# Side-chain replacements in a minibinder against type-1 fimbrial protein subunit A

The target is type-1 fimbrial protein subunit A from Enterobacterales.

Target sequence: MKLNKVAVIFGTMMIMSAGIAHAADGDGGGGDKKTTTVSGGTVHFRGSLVDAACAVSSDSSDQIVTMGQYTLHHFKKIGDKSGSVPFKIKLEDCDSTVASTAAMAFIGQQDSVKKDLLAIDTGSGNTSTATGVAIQILDESSKALTPDGATFSTPHKLIDGMNILSFSAQYVSTSATPTAGEANADATFIMQYQ

Starting binder sequence: SEKERELREELRDYRRKRRLYREVYRMHYDEAVEVLREKGMITSEEDKRKLKKLRSMMEIVKQNDKDVEEKEKELEAAQ

Co-folded model of the target and the binder:
């Protein structure tokens, strides 16, 4: 039952922006030395501390990988693949004395036909969604990563400071007759430090 | 029996995933709650993606819970 207070706070934030401007316009003082103290605003500090060998870079924690467009001519038979699209996960503040390796696993909806692939989202409403394709995620060693949370990438040896884990994604046909449309998917990743 | 052993192994794997998926769901839930605590509403495309991730993970948890329940029934029937 706090939604009304939150809505008031949002409205106050817009008013406080105008109020800041009014504070800047407070030049009507006369020849006397006056001290004017007015409310300025609020600064919010956010962050976290983790009990892990590394912290995942904020750029990597909510990443969008642009797969590109591919014509259906890439997908003439089951198992046909698009070109690979590379992506990276940046680890920061690594302490190699805490763990010597890092590995990743992905979690997402598994394709109904090929369970080792990441399923394409069903669109909301009347949006046309591609059928008969799914996404394969590969690590740097070209190991296929089933998005079940239990298939970890080849361990990466950690160095102190920054480490980069490299991956790629590609579309894979799960049908002899795939259809055109949007082909988007989401996956969560988890880290294993050993 | 061989069938019982296979079912027990499958059930063990589903239960391991169940714990993992529930932990990841909680992580996304906490992230979404923090957005609402700070902003009071979902406004940006980034925040909308956080809600989509939470919804997606909820569906994965629900499906895995059904899989565990189904395997438990199969194992009971095979005993």
């Amino acid at each position: 039952m706090k939604l009304n207070k939150v809505a008031v706070i949002f409205g106050t934030m817009m008013i406080m922006s105008a109020g800041i401007a009014h504070a800047a316009d407070g030049d009507g003082g006369g020849g006397d030395k006056k001290t004017t103290t007015v409310s300025g605003g609020t600064v919010h500090f956010r962050g976290s501390l983790v009990d892990a060998a590394c912290a995942v870079s904020s750029d990597s924690s909510d990443q969008i990988v642009t797969m590109g467009q591919y014509t259906l001519h890439h997908f003439k038979k089951i198992g046909d693949k698009s070109g690979s699209v590379p992506f990276k996960i940046k680890l920061e503040d690594c302490d190699s004395t805490v763990a010597s390796t890092a590995a990743m696993a992905f979690i997402g909806q598994q394709d109904s036909v090929k369970k080792d692939l990441l399923a394409i989202d069903t669109g909301s409403g009347n949006t046309s969604t591609a059928t008969g394709v799914a996404i394969q995620i590969l690590d740097e060693s070209s190991k296929a990563l089933t998005p079940d949370g239990a298939t970890f990438s080849t361990p990466h040896k950690l160095i102190d400071g920054m480490n980069i884990l490299s991956f790629s994604a590609q579309y894979v046909s799960t049908s002899a007759t795939p259809t055109a449309g949007e082909a988007n998917a989401d996956a969560t990743f988890i880290m294993q430090y050993q | 029996s061989e069938k019982e052993r296979e079912l027990r192994e499958e059930l063990r794997d589903y239960r391991r995933k169940r714990r993992l998926y529930r932990e990841v769901y909680r992580m996304h839930y906490d992230e979404a709650v923090e957005v609402l605590r700070e902003k009071g509403m979902i406004t940006s495309e980034e925040d909308k993606r956080k809600l989509k991730k939470l919804r997606s993970m909820m569906e994965i948890v629900k499906q895995n819970d059904k899989d565990v329940e189904e395997k438990e029934k199969e194992l009971e029937a095979a005993q």

The structures and binding effects described here all come from prediction, not from measurement.

## 1. L20Y

Replacing L20 in the binder's first helix with tyrosine is predicted to weaken binding severely. The leucine lies against target I107, G149 and I190, a largely nonpolar patch, whereas the tyrosine candidate cannot be placed reliably on the target. The bulky ring and its hydroxyl probably do not fit there.

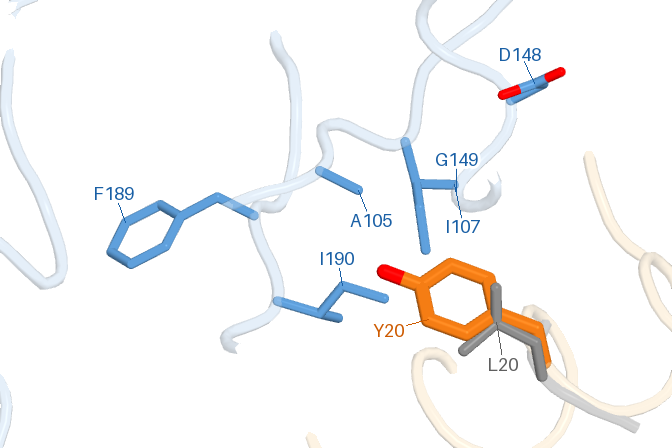
L20Y laid onto the earlier pose, with the old side chain gray, the new one orange, and target residues including I107, G149 and I190 blue. In every panel, a dashed line is a polar contact in that particular model; the description keeps to bonds found in a majority of the models.

## 2. I60L

With I60L, in the binder's second helix, computed binding goes down. The isoleucine rests on target G108 and Q109, and with leucine the binding mode becomes uncertain. These side chains are equal in size, so the position of the branch is likely what matters. The starting design stays.

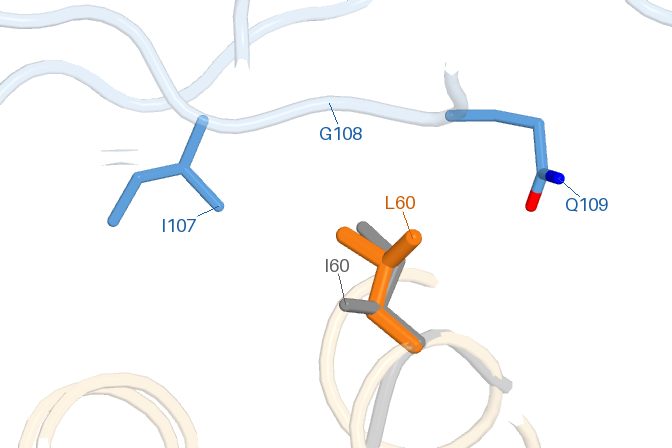
I60L beside target I107, G108 and Q109.

## 3. S56T

S56T, also in the second helix, ranks higher and becomes the best design so far. Serine and threonine both just graze target Q109, and binder K52 loses its packing against target D186, so the contacts do not explain the gain.

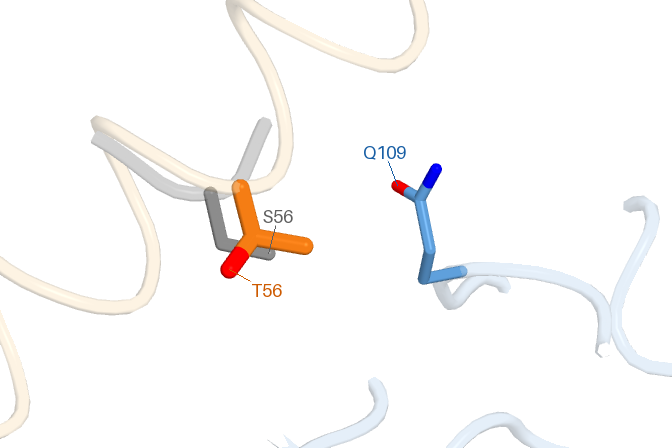
S56T with target Q109.

## 4. I60T

The next candidate adds I60T, and computed binding drops sharply. Where isoleucine covers target G108 and Q109, threonine leaves the complex without a dependable arrangement. It keeps the branch at the beta carbon but is smaller and carries a hydroxyl, which suggests that branching alone is insufficient and the site prefers a nonpolar surface.

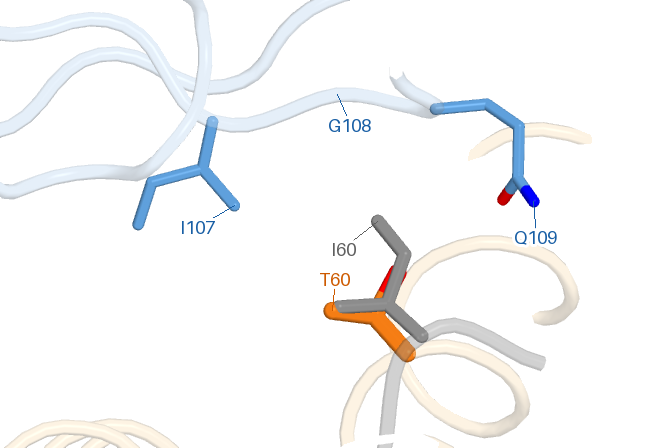
I60T laid onto the earlier pose, near target I107, G108 and Q109.

## 5. E34Q and K53R

Together, E34Q in the first helix and K53R in the second are predicted to strengthen binding, and both are carried forward. Binder E34 brushes target R46, while Q34 has no lasting partner. Binder K53, salt-bridged to target D62 at the start, only skims it in the S56T design; R53 makes the bridge, and the pose shifts. Arginine's long reach and broad charged group suit a carboxylate, but neither replacement is tested alone, so the credit belongs to the pair.

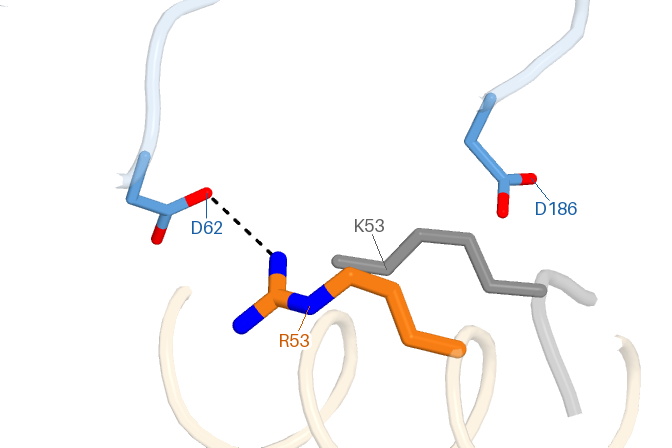
K53R with target D62 and D186.

## 6. L20A

L20A ranks far lower than the best design so far. Leucine fills the space over target I107, G149 and I190, whereas alanine hardly reaches the isoleucines. The binder shifts, its K17 settling against target A150 and its I60 coming away from target Q109. With tyrosine also heavily penalized, this patch appears to need a hydrophobic side chain of about leucine's size.

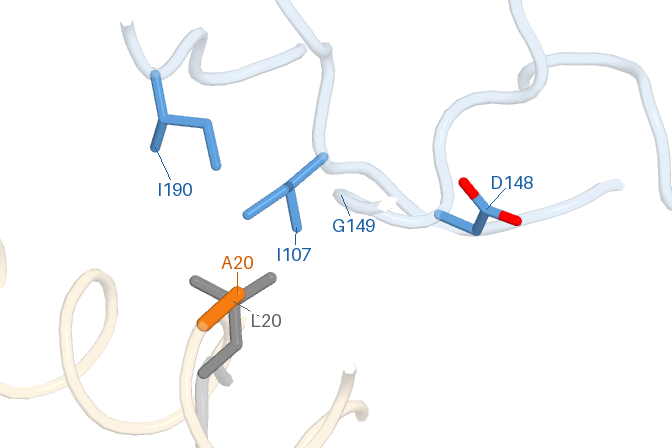
L20A among target I107, D148, G149 and I190.

## 7. Y25M and T56N

Combining Y25M in the first helix with T56N in the second is predicted to be tolerated, ranking about level, and neither is kept. Binder Y25 leans on target L3, a contact methionine does not maintain. Binder T56 lightly touches target Q109 and D186, and asparagine retains only the latter touch. These contacts may contribute little, although opposing effects could cancel.

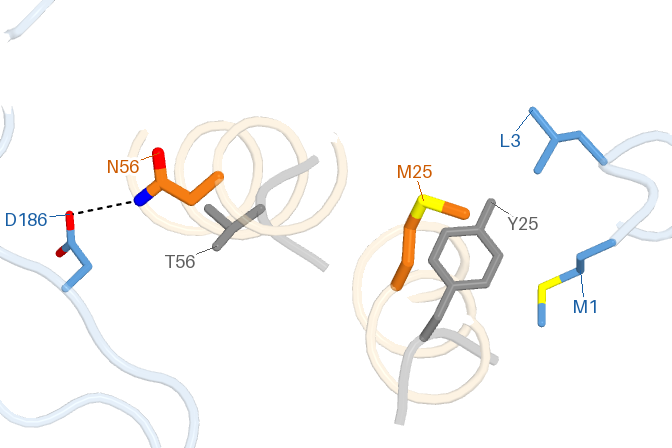
Y25M and T56N with target M1, L3 and D186.

## 8. L54P

Computed binding falls steeply with L54P. The leucine makes only glancing contact with target V6, yet the proline candidate has no trustworthy placement. Proline lacks a backbone amide hydrogen and tends to break helices, so it probably distorts the second helix, which presents binder R53 and M57 to the target.

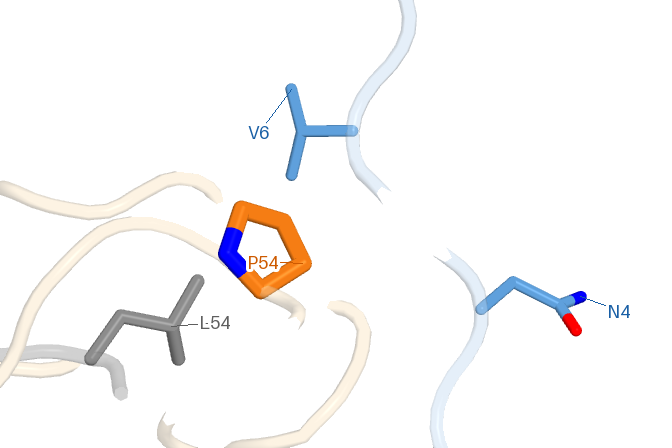
L54P laid onto the earlier pose, near target N4 and V6.

## 9. K39E

K39E, a charge reversal in the first helix, is predicted to be very damaging. The lysine sits near the like charge of target R46, and glutamate turns that into a salt bridge. Farther along the helix, however, binder V24 loses its packing against target T188. That loss may outweigh the new ion pair, so an attractive local contact is best judged alongside the rest of the interface.

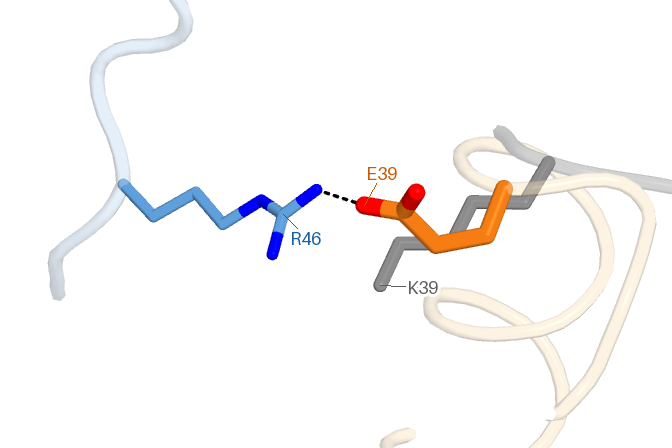
K39E with target R46.

## 10. E59K

E59K, a charge reversal in the second helix, is predicted to be advantageous and joins the best design so far. Both side chains merely brush target Q109, but the pose shifts, and binder T56 now nestles against target D186 and hydrogen-bonds to it. The benefit may come from this reseating, or from a more positive binder facing an aspartate-rich surface.

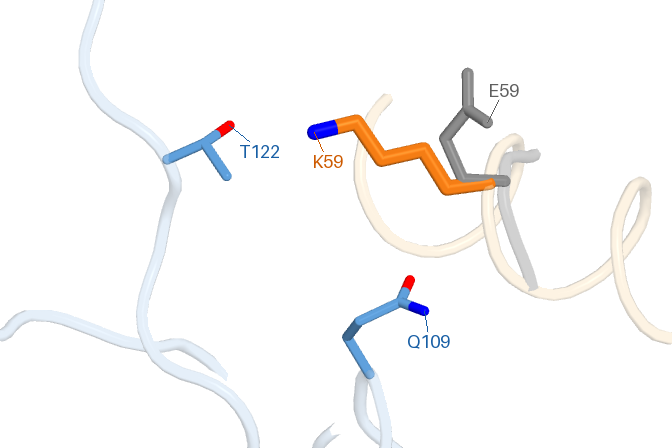
E59K near target Q109 and T122.

## 11. V24L and K52R

A candidate with V24L in the first helix and K52R in the second ranks much lower. Binder V24 rests on target T188; leucine reaches target I107 and I190 as well, while binder L20 loses its hold on I107. Binder K52 bridges target D121 and D186, but arginine keeps only D186, and binder T56 loses its hydrogen bond and packing there. Each larger side chain may displace a neighbor, though their effects cannot be separated.

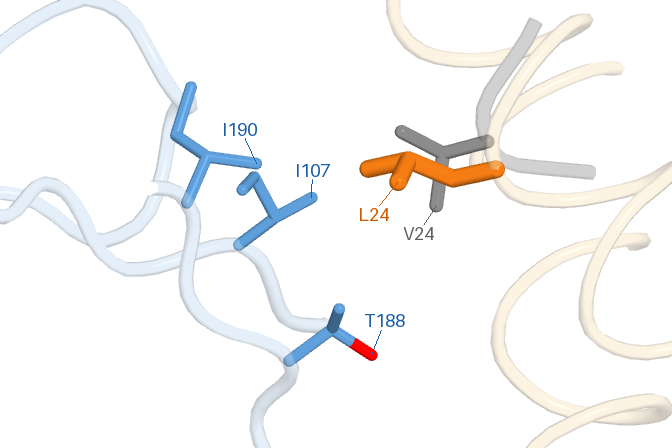
V24L with target I107, T188 and I190.

## 12. H28N

The first-helix replacement H28N is predicted to weaken binding greatly. Histidine both hydrogen-bonds to target T188 and lies against it, whereas asparagine scarcely reaches this strand residue. An amide can form hydrogen bonds, but here it presumably lacks the ring's reach and contact surface.

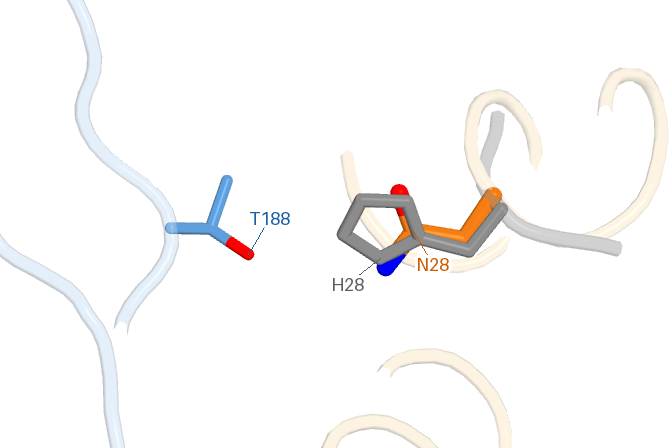
H28N beside target T188.

## 13. H28S

With H28S, computed binding goes down, so histidine stays. Serine keeps no consistent contact with target T188, and binder T56 loses its packing against target D186. This again points to the value of the ring, although the contacts do not explain why serine costs less than asparagine.

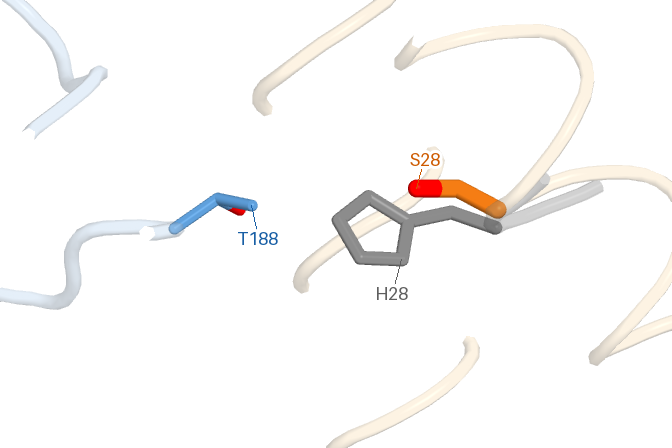
H28S beside target T188.

## 14. Y21I and R49L

Pairing Y21I in the first helix with R49L in the second is predicted to be highly damaging. Binder Y21 lies across target I107 and D148 and hydrogen-bonds to the D148 backbone, while binder R49 forms a salt bridge with target D62 and rests against target I64. With both replaced, no reliable complex emerges. Neither aliphatic side chain can supply those polar interactions, but which loss matters more is unresolved.

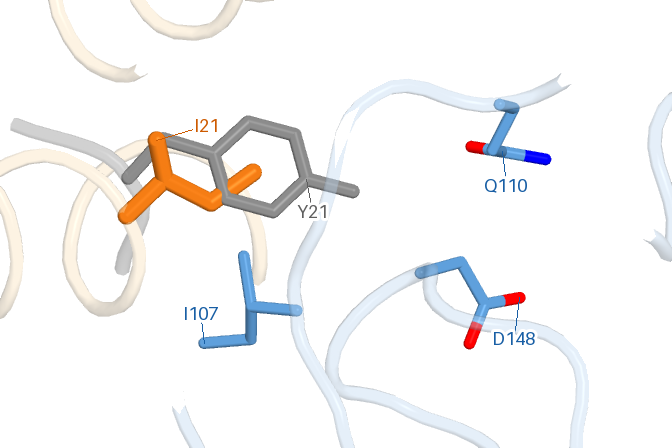
Y21I with target I107, Q110 and D148.

## 15. I60V

Computed binding goes up with I60V, and the replacement is kept. Valine preserves the contact with target G108 and Q109, and binder K59 now settles against Q109 too. Given the leucine and threonine results, the site seems to favor a compact, nonpolar, beta-branched side chain, and trimming a carbon may let its neighbor approach.

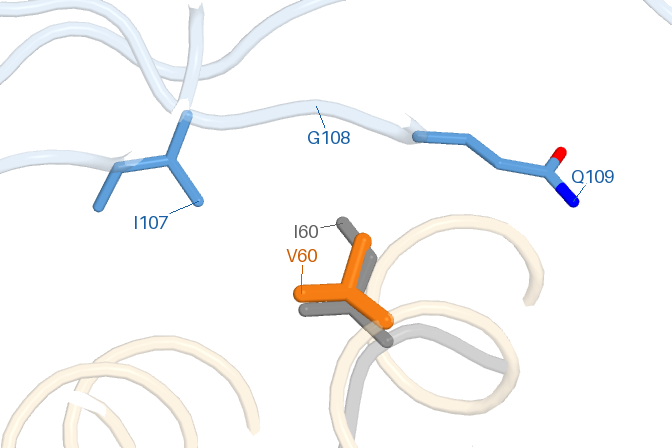
I60V beside target I107, G108 and Q109.

## 16. V24N

V24N, in the first helix, ranks far lower than the best design so far. Valine's nonpolar contact with target T188 gives way to a hydrogen bond, and asparagine also meets target I107. The pose shifts, binder H28 trades its own hydrogen bond to T188 for packing, and binder K52 presses against target D186. The amide may compete with H28 and be costly to bury.

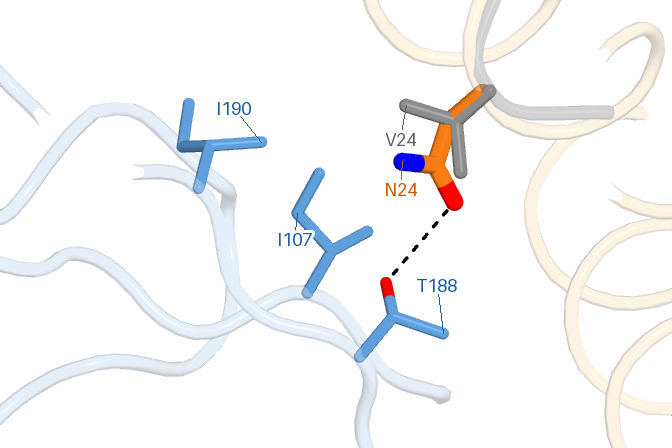
V24N with target I107, T188 and I190, the old binder laid onto the new pose.

## The best design and what the target favors

The best design overall is candidate 15, which carries E34Q, K53R, S56T, E59K and I60V. It ranks far higher than the start, and its interface is predicted with confidence.

Final binder sequence: SEKERELREELRDYRRKRRLYREVYRMHYDEAVQVLREKGMITSEEDKRKLKRLRTMMKVVKQNDKDVEEKEKELEAAQ

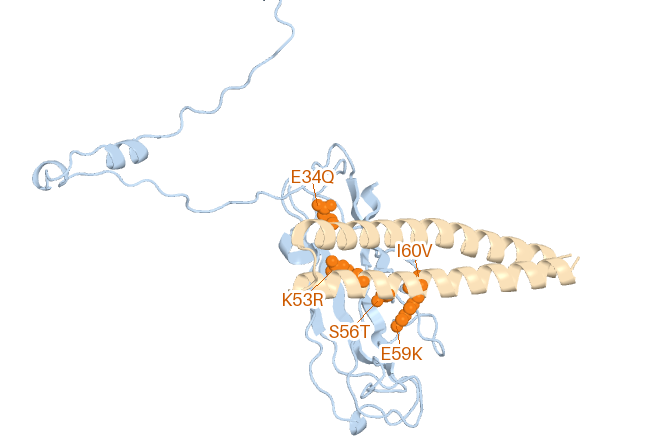
The final complex, with the target pale blue, the binder pale orange, and side chains that differ from the start as orange spheres.

On the binder's first helix, the predictions favor closely fitted nonpolar side chains over target strand residues I107, T188 and I190: leucine at 20 and valine at 24. Around them, binder H28 hydrogen-bonds to target T188, while binder Y21 and K17 engage target D148 through its backbone and its charge, respectively.

On the second helix, they favor positive side chains facing the target's aspartates, with binder R49 and R53 at D62 and binder K52 at D121 and D186. Binder T56 adds a hydrogen bond to target D186, binder M57 covers target I107, and binder K59 and a compact, nonpolar V60 meet target Q109.

The predictions disfavor a much larger or smaller residue at binder position 20, polar residues at 24 or 60, a shorter side chain at 28, and proline within the second helix. They also argue against new contacts that come at the expense of established ones, as with K39E and V24N.